# Tuning a nanobody against a stress responsive protein from Limnohabitans

The target is a stress responsive protein from the bacterium Limnohabitans, or possibly one domain of it. The site of interest covers two helical stretches and some adjoining loop, and the binder is a nanobody, a single antibody domain with three variable loops, CDR1 to CDR3.

Target sequence: MIRHIVMWNLHEQAEGADKATNLEKAKALLLSCAQVVPGIRTFEVATATPGMDCTNDLVLHMLLDDAQVLAAYQNHPQHVAIKPFMKAVVKERRCMDFNVE

Starting nanobody: QVQLQESGGGLVQAGGSLRLSCAASGSIGFIILMGWYRQAPGKQRELVAAITHFRATVYANSVKGRFTISRDNAANTVYLQMNSLKPEDTAVYYCNVFLLNYGDEPEEYWGQGTQVTVSS

Backbone model:
Amino acid sequence: MIRHIVMWNLHEQAEGADKATNLEKAKALLLSCAQVVPGIRTFEVATATPGMDCTNDLVLHMLLDDAQVLAAYQNHPQHVAIKPFMKAVVKERRCMDFNVE
Amino acid sequence: QVQLQESGGGLVQAGGSLRLSCAASGSIGFIILMGWYRQAPGKQRELVAAITHFRATVYANSVKGRFTISRDNAANTVYLQMNSLKPEDTAVYYCNVFLLNYGDEPEEYWGQGTQVTVSS
């Protein structure tokens, strides 16, 4: 199986809104992709908890059957559709994909 | 061309309830996300609640447990049930739709806004 972990920092202002607003919209748009292909086992999206020692604003954690499912997810029309908004609000993106048993 | 028709705003006493509706019509394509934003005077617009095509939901912390978002996919309509209203919920509420049309880029549409006023 593959774990897909992405972390983001967002701009303080973008797309006519502040970071708090854009974080919740980004979370909703990512959640819209949670069931787009078979073989997604876990799909979790969270914003940083206030008061914790967090260096990132938003996290996506996925568990997928294999790399073919990951490619199908990344190329799915709904995922492609949210990219322009994500790119407009995201300051930095960090991604790590790795095999698990 | 997409048109959004909002309804259900108004004046209500604290502790009361309102139900907002927003219907999307026209050349809709595929609706990825429907939701409600609000803007109070002197404040930035904030997300209140959003719902995916598969009915996964997101709520602002300030409204969790009091507001419920739902959608009728056949009618392309989103609802916001607002219970236990507080004066701080006073704002203009905007319907928002994010959709994929047949074209190069996804499209975002906003309603004209409906006033919600909660008196003490």

Numbering is sequential along each chain and follows no antibody scheme. On the target, one helical stretch runs from Thr21 to Ala34 and mixes charged side chains with small or greasy ones. The other includes Pro77, Gln78, Ala81 and Ile82, while Gln13, Gly16, Ala17, Asp18 and Gln35 lie in loops.

Every structure and binding effect described here is a computed prediction, not a measurement. Each mutant is built on the running best and compared with it. That is initially the starting nanobody, which the model cannot place on the target with confidence.

## F30I

F30I trades an aromatic ring in CDR1 for a branched aliphatic side chain. Phe30 has no dependable contacts to lose. Predicted affinity decreases, and with the mutant's position also uncertain, there is no structural explanation.

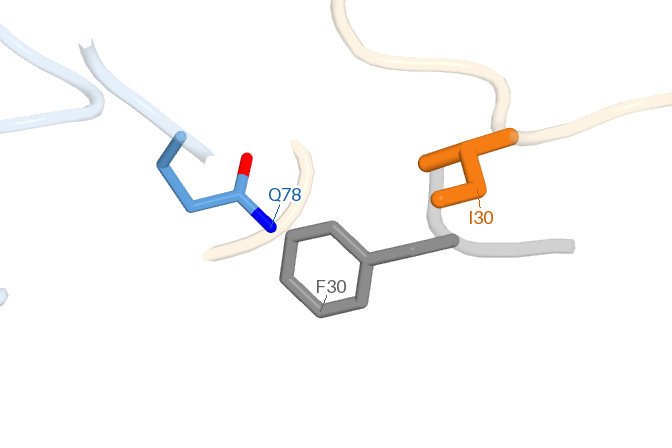
F30I near target Gln78, with the old side chain in gray, the new one in orange and target residues in blue. The close-ups each come from a single predicted structure, whose polar contacts are dashed; the discussion ignores those that don't recur across predictions.

## V58L

In CDR2, V58L adds one carbon to a valine with no known partner. The modelled interaction gets weaker. No reliable binding mode emerges, so the cause stays open.

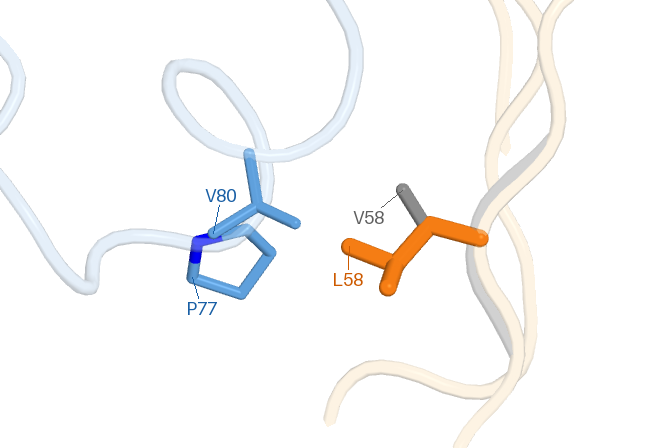
V58L with target Pro77 and Val80, the old binder laid onto the new pose.

## I32T

I32T makes a CDR1 residue, whose contacts are still undefined, smaller and more polar. Predicted affinity is lower. Threonine offers a hydroxyl for hydrogen bonding, but the complex is too uncertain to assign it a partner.

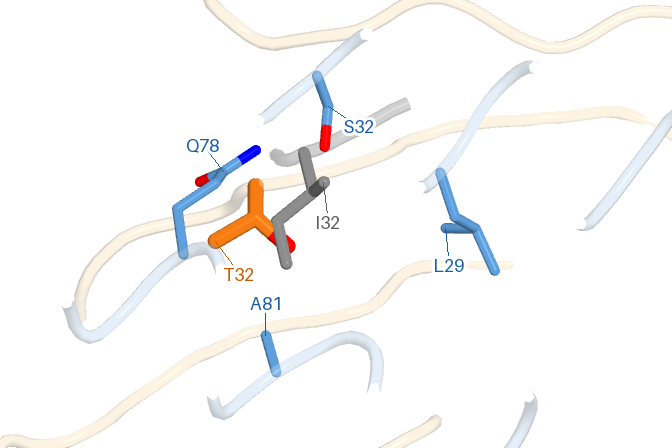
I32T with target Leu29, Ser32, Gln78 and Ala81.

## L33I/N96G

L33I moves a side-chain branch closer to the backbone in CDR1, and N96G removes a side chain at the base of CDR3. Neither original residue has an established contact. The modelled interface deteriorates. The nanobody remains poorly placed, and the two effects cannot be separated.

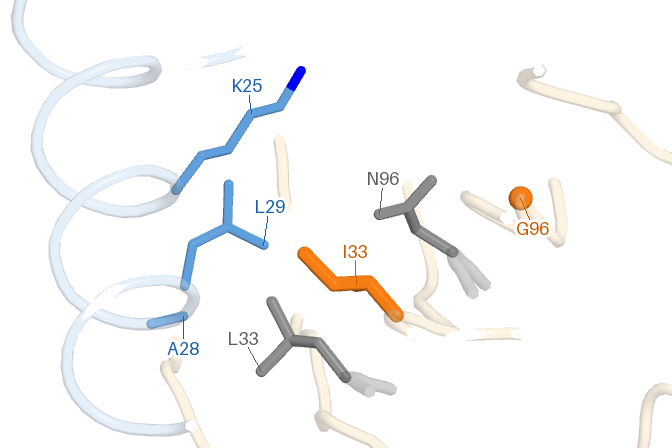
L33I/N96G with target Lys25, Ala28 and Leu29.

## I28V

I28V trims one carbon from a CDR1 isoleucine with no assigned contacts. Conservative as this is, predicted affinity decreases, and the unsettled model offers no reason why.

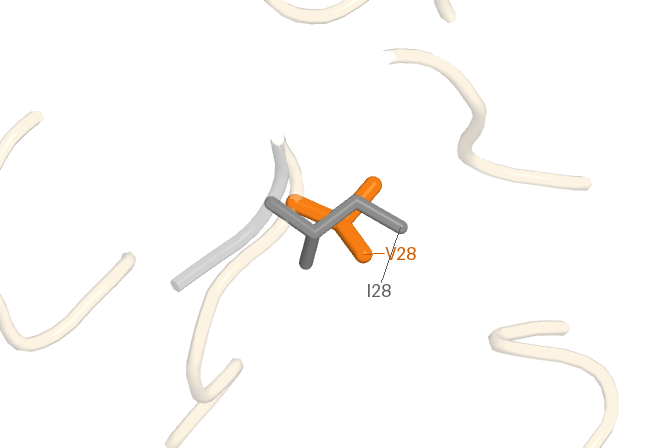
I28V, the old binder laid onto the new pose, with no target residue near enough to draw.

## P106V

Pro106 restricts the backbone of CDR3, though what it touches is so far unknown. P106V replaces its ring with a branched side chain. The modelled interaction gets weaker, again without a trustworthy pose to interpret.

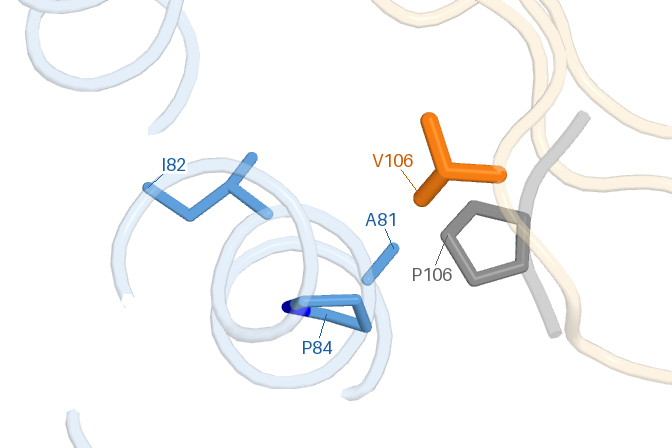
P106V with target Ala81, Ile82 and Pro84.

## L33F

L33F puts an aromatic ring in place of the CDR1 leucine, whose partners remain undefined. Predicted affinity is lower. Extra bulk could be responsible, but this complex is too uncertain to show it.

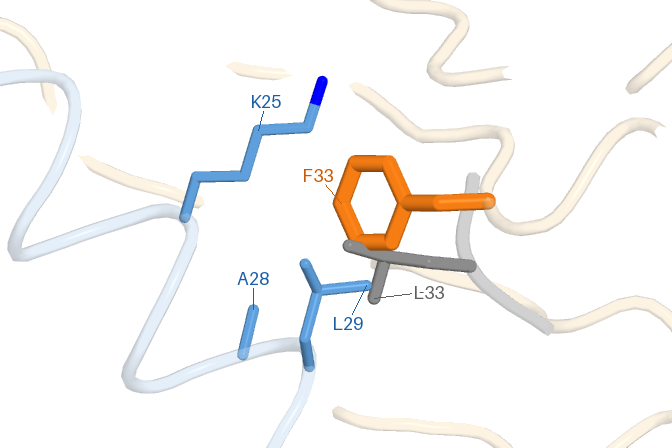
L33F with target Lys25, Ala28 and Leu29.

## R55G/D104L

R55G removes a long, positive side chain from CDR2, while D104L swaps a negative one in CDR3 for a hydrophobic one. Neither old residue has a dependable contact. The modelled interface improves, and this mutant becomes the running best.

The nanobody now has a pose that can be read, yet neither Gly55 nor Leu104 touches the target consistently. The benefit may be indirect, through loop shape or the loss of charges that are costly to bury, and neither mutation can claim it alone.

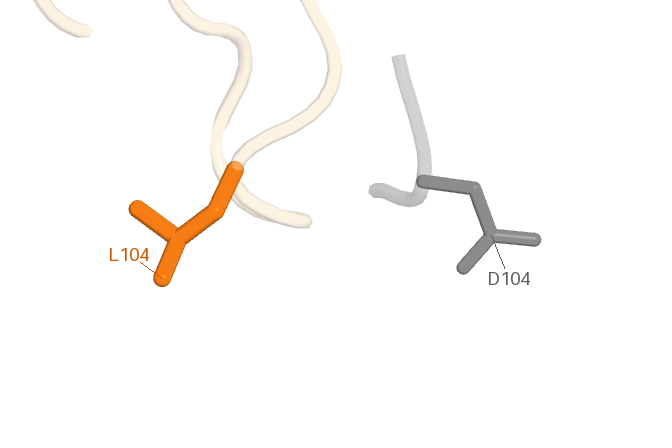
D104L, the old binder laid onto the new pose, with no target residue near enough to draw.

## H53Y/L100Q

His53 in CDR2 grazes target Ser32 and Gln78, and Leu100 in CDR3 rests against target Pro77, Gln78 and Ala81. H53Y enlarges the first and L100Q makes the second polar. Predicted affinity decreases sharply.

The model can no longer place the nanobody reliably. An amide is probably a poor match for the nonpolar surfaces of proline and alanine, though the tyrosine may be just as responsible.

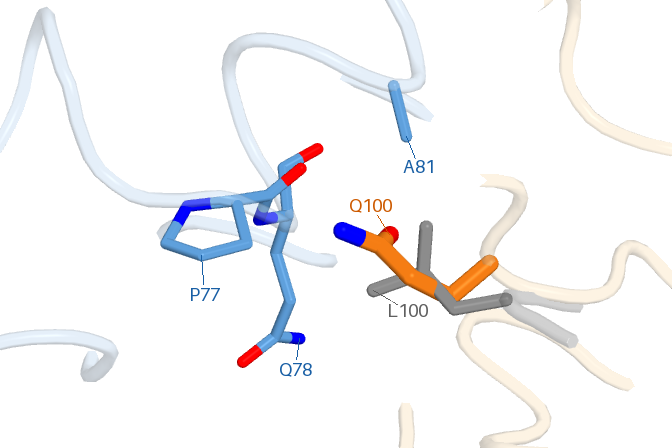
L100Q with target Pro77, Gln78 and Ala81.

## T52I

Thr52 in CDR2 sits against target Leu31 and Ser32. T52I keeps its branched shape but replaces the hydroxyl with a larger, greasy group. The modelled interaction gets much weaker, and the pose becomes uncertain. A nearby leucine does not guarantee that more hydrophobic surface helps: this spot seems to need threonine's small size, its hydroxyl, or both.

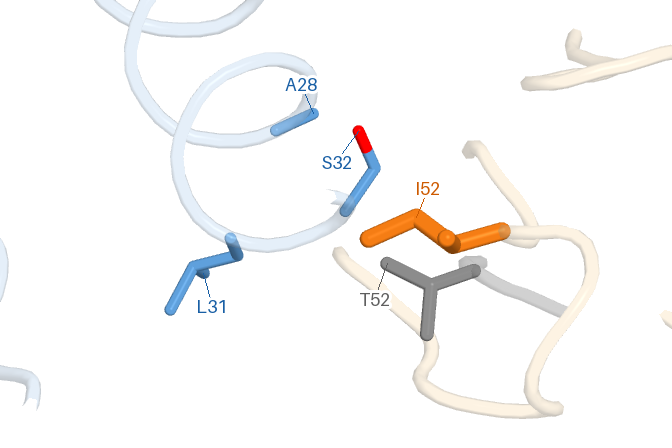
T52I with target Ala28, Leu31 and Ser32.

## P106G

In the running best, Pro106 of CDR3 leans on target Ala81. P106G exchanges the most constrained residue for the most flexible. Predicted affinity increases substantially, and the mutation is carried forward.

Gly106 only brushes Ala81, but the backbone of nanobody Leu47, in the framework, gains a hydrogen bond to target Thr21. A freer CDR3 may let the whole domain settle better. Valine, tried on the starting design, is bulkier and stiffer than glycine and would offer less of that freedom.

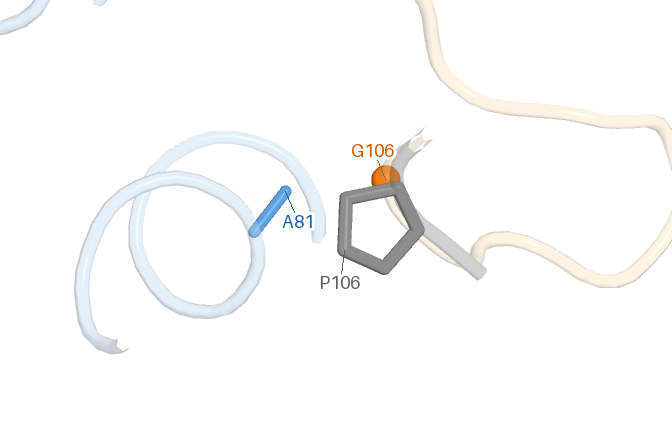
P106G with target Ala81.

## F30H

Phe30 in CDR1 now lies against target Gln78. F30H keeps a flat ring there and adds polar nitrogens. Predicted affinity is essentially unchanged, so the running best keeps its phenylalanine.

His30 preserves the packing and forms a hydrogen bond to Gln78, while nanobody Phe54 loses contact with target Leu31. A new hydrogen bond need not be a net gain, perhaps because both partners give up bonds to water.

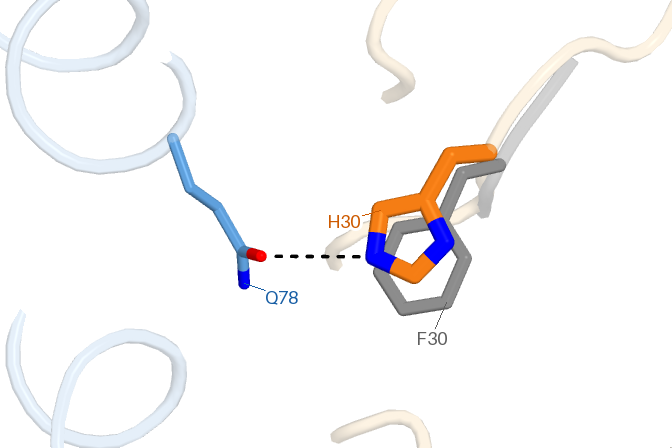
F30H with target Gln78.

## L100Y/L104I

Both mutations are in CDR3, where Leu100 now touches target Pro77 and Gln78, and Leu104 touches Pro77. L100Y introduces a large ring and L104I shifts a branch point. The modelled interface deteriorates badly.

Tyr100 keeps both contacts and adds target Ala81, and nanobody Tyr37 reaches target Thr21. Ile104, however, leaves Pro77 and only skims target Val80 and Ala81. Disturbing the leucine pair around the proline may cost more than the new contacts return, though either mutation could be the cause.

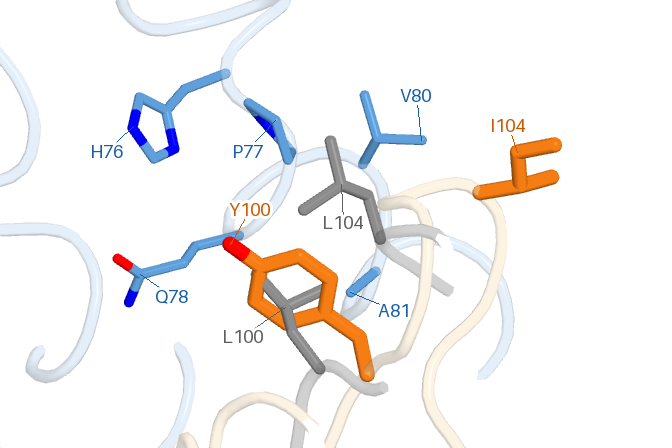
L100Y/L104I with target His76, Pro77, Gln78, Val80 and Ala81.

## F54W/A56L

F54W and A56L both add bulk to CDR2. Phe54 covers target Leu31, Ser32 and Gln35, whereas Ala56 has no consistent partner. Predicted affinity is far lower.

Trp54 lies against target Ser32 and Ala34, and Leu56 takes over Leu31. Elsewhere, nanobody Leu47 loses its hydrogen bond to target Thr21, and nanobody Val58 comes away from target Lys27. Together, the larger side chains may be levering the nanobody off the helix.

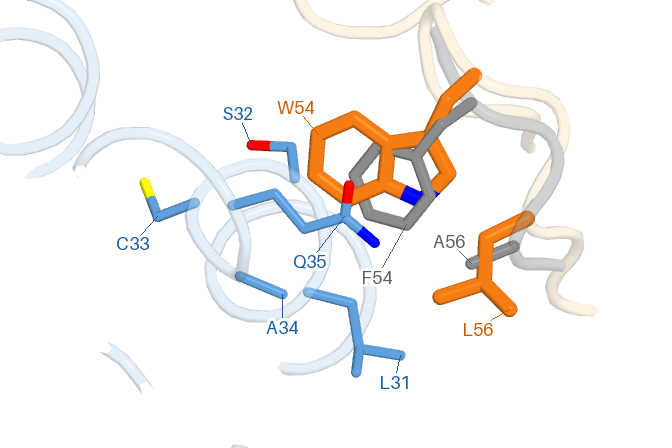
F54W/A56L with target Leu31, Ser32, Cys33, Ala34 and Gln35.

## L33F in the new background

L33F returns, this time with CDR1's Leu33 nestled against target Ala28 and Leu29. The modelled interaction gets much weaker, and the pose is no longer dependable. Leucine appears to fill the space over these two residues already, leaving little room for a rigid ring. That would also fit the earlier result with phenylalanine.

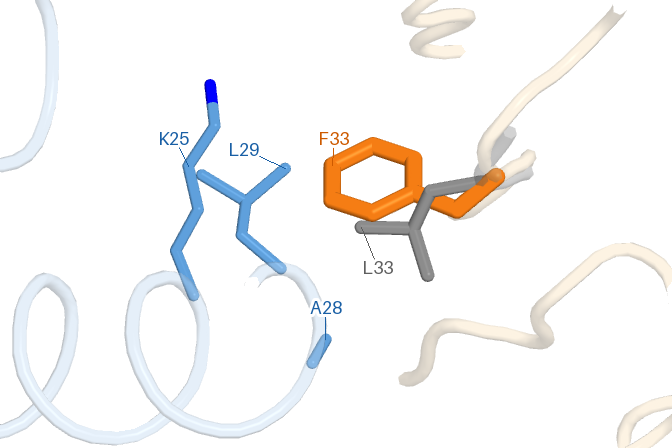
L33F with target Lys25, Ala28 and Leu29.

## F30L/T52F

F30L removes the CDR1 ring that meets target Gln78, and T52F adds a ring in CDR2, where threonine meets target Leu31 and Ser32. Predicted affinity decreases steeply.

No reliable placement survives. Isoleucine alone was already costly at position 52, so crowding or the missing hydroxyl is a plausible cause, but Leu30 may contribute too.

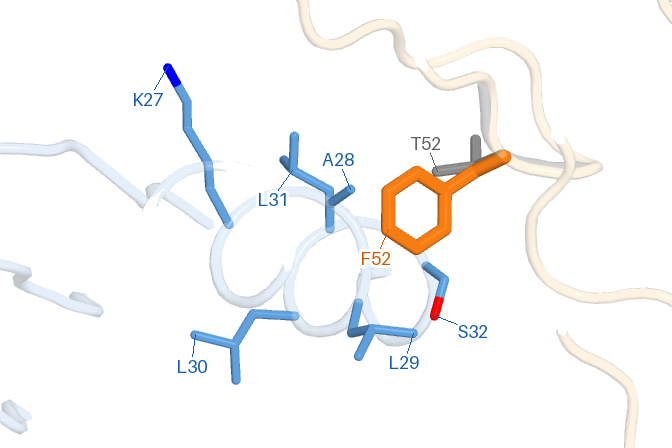
T52F with target Lys27, Ala28, Leu29, Leu30, Leu31 and Ser32, the variant laid onto the earlier design's pose.

## F30Y/I32H

Phe30 and Ile32 of CDR1 both press against target Gln78. F30Y and I32H give each position a ring capable of hydrogen bonding. The modelled interface deteriorates markedly.

Both still touch Gln78, His32 forms a hydrogen bond to it, and nanobody Val58 gains target Glu24. But the bond between nanobody Leu47 and target Thr21 disappears. The pair may shift the domain, satisfying Gln78 at the expense of the fit elsewhere.

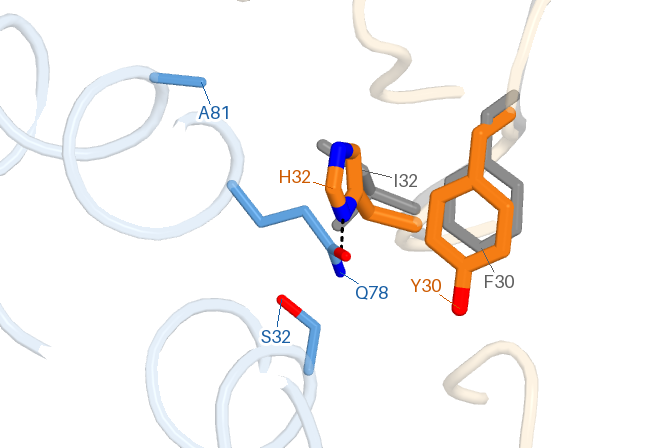
F30Y/I32H with target Ser32, Gln78 and Ala81.

## Y59R

Tyr59 in CDR2 makes only glancing contact with target Glu24, and Y59R puts a positive charge in its place. Predicted affinity holds about steady, and the running best stays as it is.

Arg59 is just as marginal a contact and forms no salt bridge, while nanobody Phe54 slips off target Leu31. Opposite charges probably achieve little when they meet so loosely.

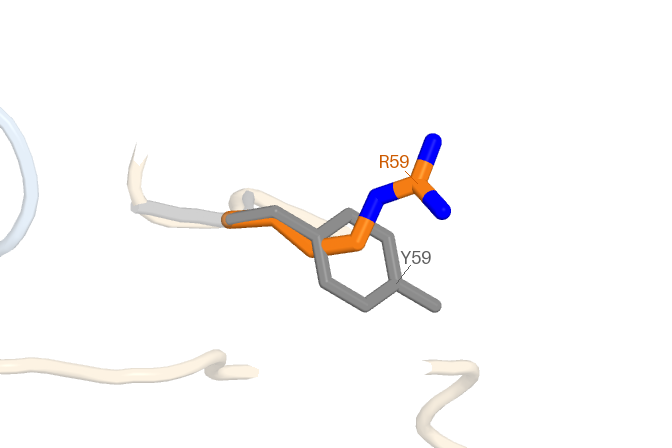
Y59R, with no target residue near enough to draw.

## F54N

F54N replaces the CDR2 ring lying over target Leu31, Ser32 and Gln35 with a short, polar amide. Predicted affinity is higher, making this the running best.

Asn54 forms a hydrogen bond to the backbone of target Leu31. Nanobody Ala56 now packs against that leucine, while Thr52 moves from it to target Ala28 and Leu47 gains packing against target Thr21. Nanobody Ile32 and Phe98 give up target Gln78 and Ile82, respectively.

Near a helix end, backbone carbonyls often lack partners, and asparagine is well suited to supply one. Its smaller size may also let CDR2 sit closer, consistent with the poor showing of F54W/A56L.

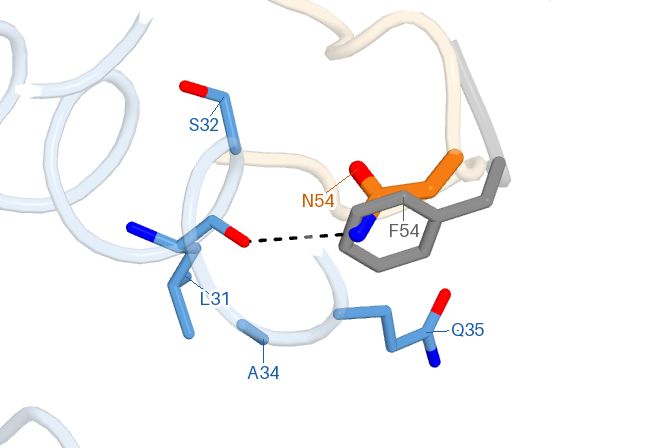
F54N with target Leu31, Ser32, Ala34 and Gln35.

## The final design

The best design overall carries F54N/R55G/D104L/P106G. Its predicted affinity is far higher than that of the starting nanobody, and its modelled interface is a confident one.

Final nanobody: QVQLQESGGGLVQAGGSLRLSCAASGSIGFIILMGWYRQAPGKQRELVAAITHNGATVYANSVKGRFTISRDNAANTVYLQMNSLKPEDTAVYYCNVFLLNYGLEGEEYWGQGTQVTVSS

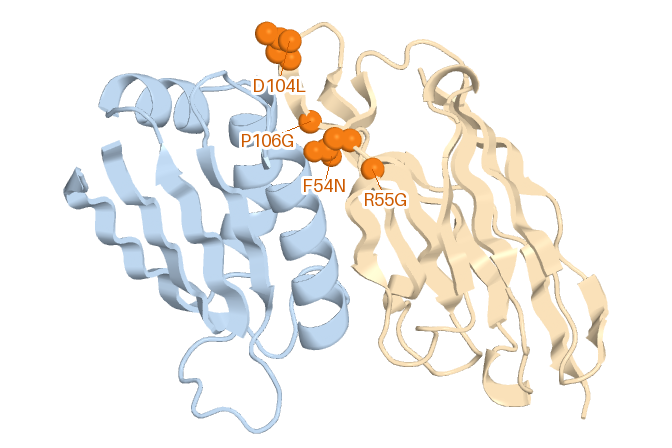
The final complex, with the target in pale blue, the nanobody in pale orange and side chains that differ from the start as orange spheres.

## What this target wants from a binder

Along the helix from Thr21 to Ala34, the predictions favor compact side chains that fit closely. Nanobody Leu33 covers target Ala28 and Leu29, Thr52 meets Ala28 and Ser32, and Val58 lies across Glu24, Lys27 and Ala28. Target Leu31 is met by a small, polar Asn54 at its backbone and by Ala56 alongside, with nanobody His53 on neighboring Ser32.

On the other helix, they favor mostly hydrophobic cover. Nanobody Leu100 and Leu104 share target Pro77, and Phe98 spans Ala81 and the first helix's Leu29. A flat ring at position 30 suits target Gln78, with phenylalanine and histidine about equal. Glycine is favored at position 106, probably for its flexibility, and Gly55 is supported only together with Leu104.

Several anchors are never mutated, so their importance is inferred from the structure alone. Framework Gln44 hydrogen bonds to target Gln13 and the Gly16 backbone, and touches Ala17. Framework Leu47 bonds through its backbone to target Thr21 and packs against Thr21 and Glu24. Glu108 in CDR3 forms a salt bridge with target Lys25.

The predictions argue against extra bulk at positions 33 and 52, enlarging 54 and 56 together, and replacing both CDR3 leucines that meet Pro77. They give no reward for added hydrogen bonds to Gln78 or a loosely placed charge near Glu24. What they favor is a nanobody that sits well on both helices at once, even when that takes a smaller side chain.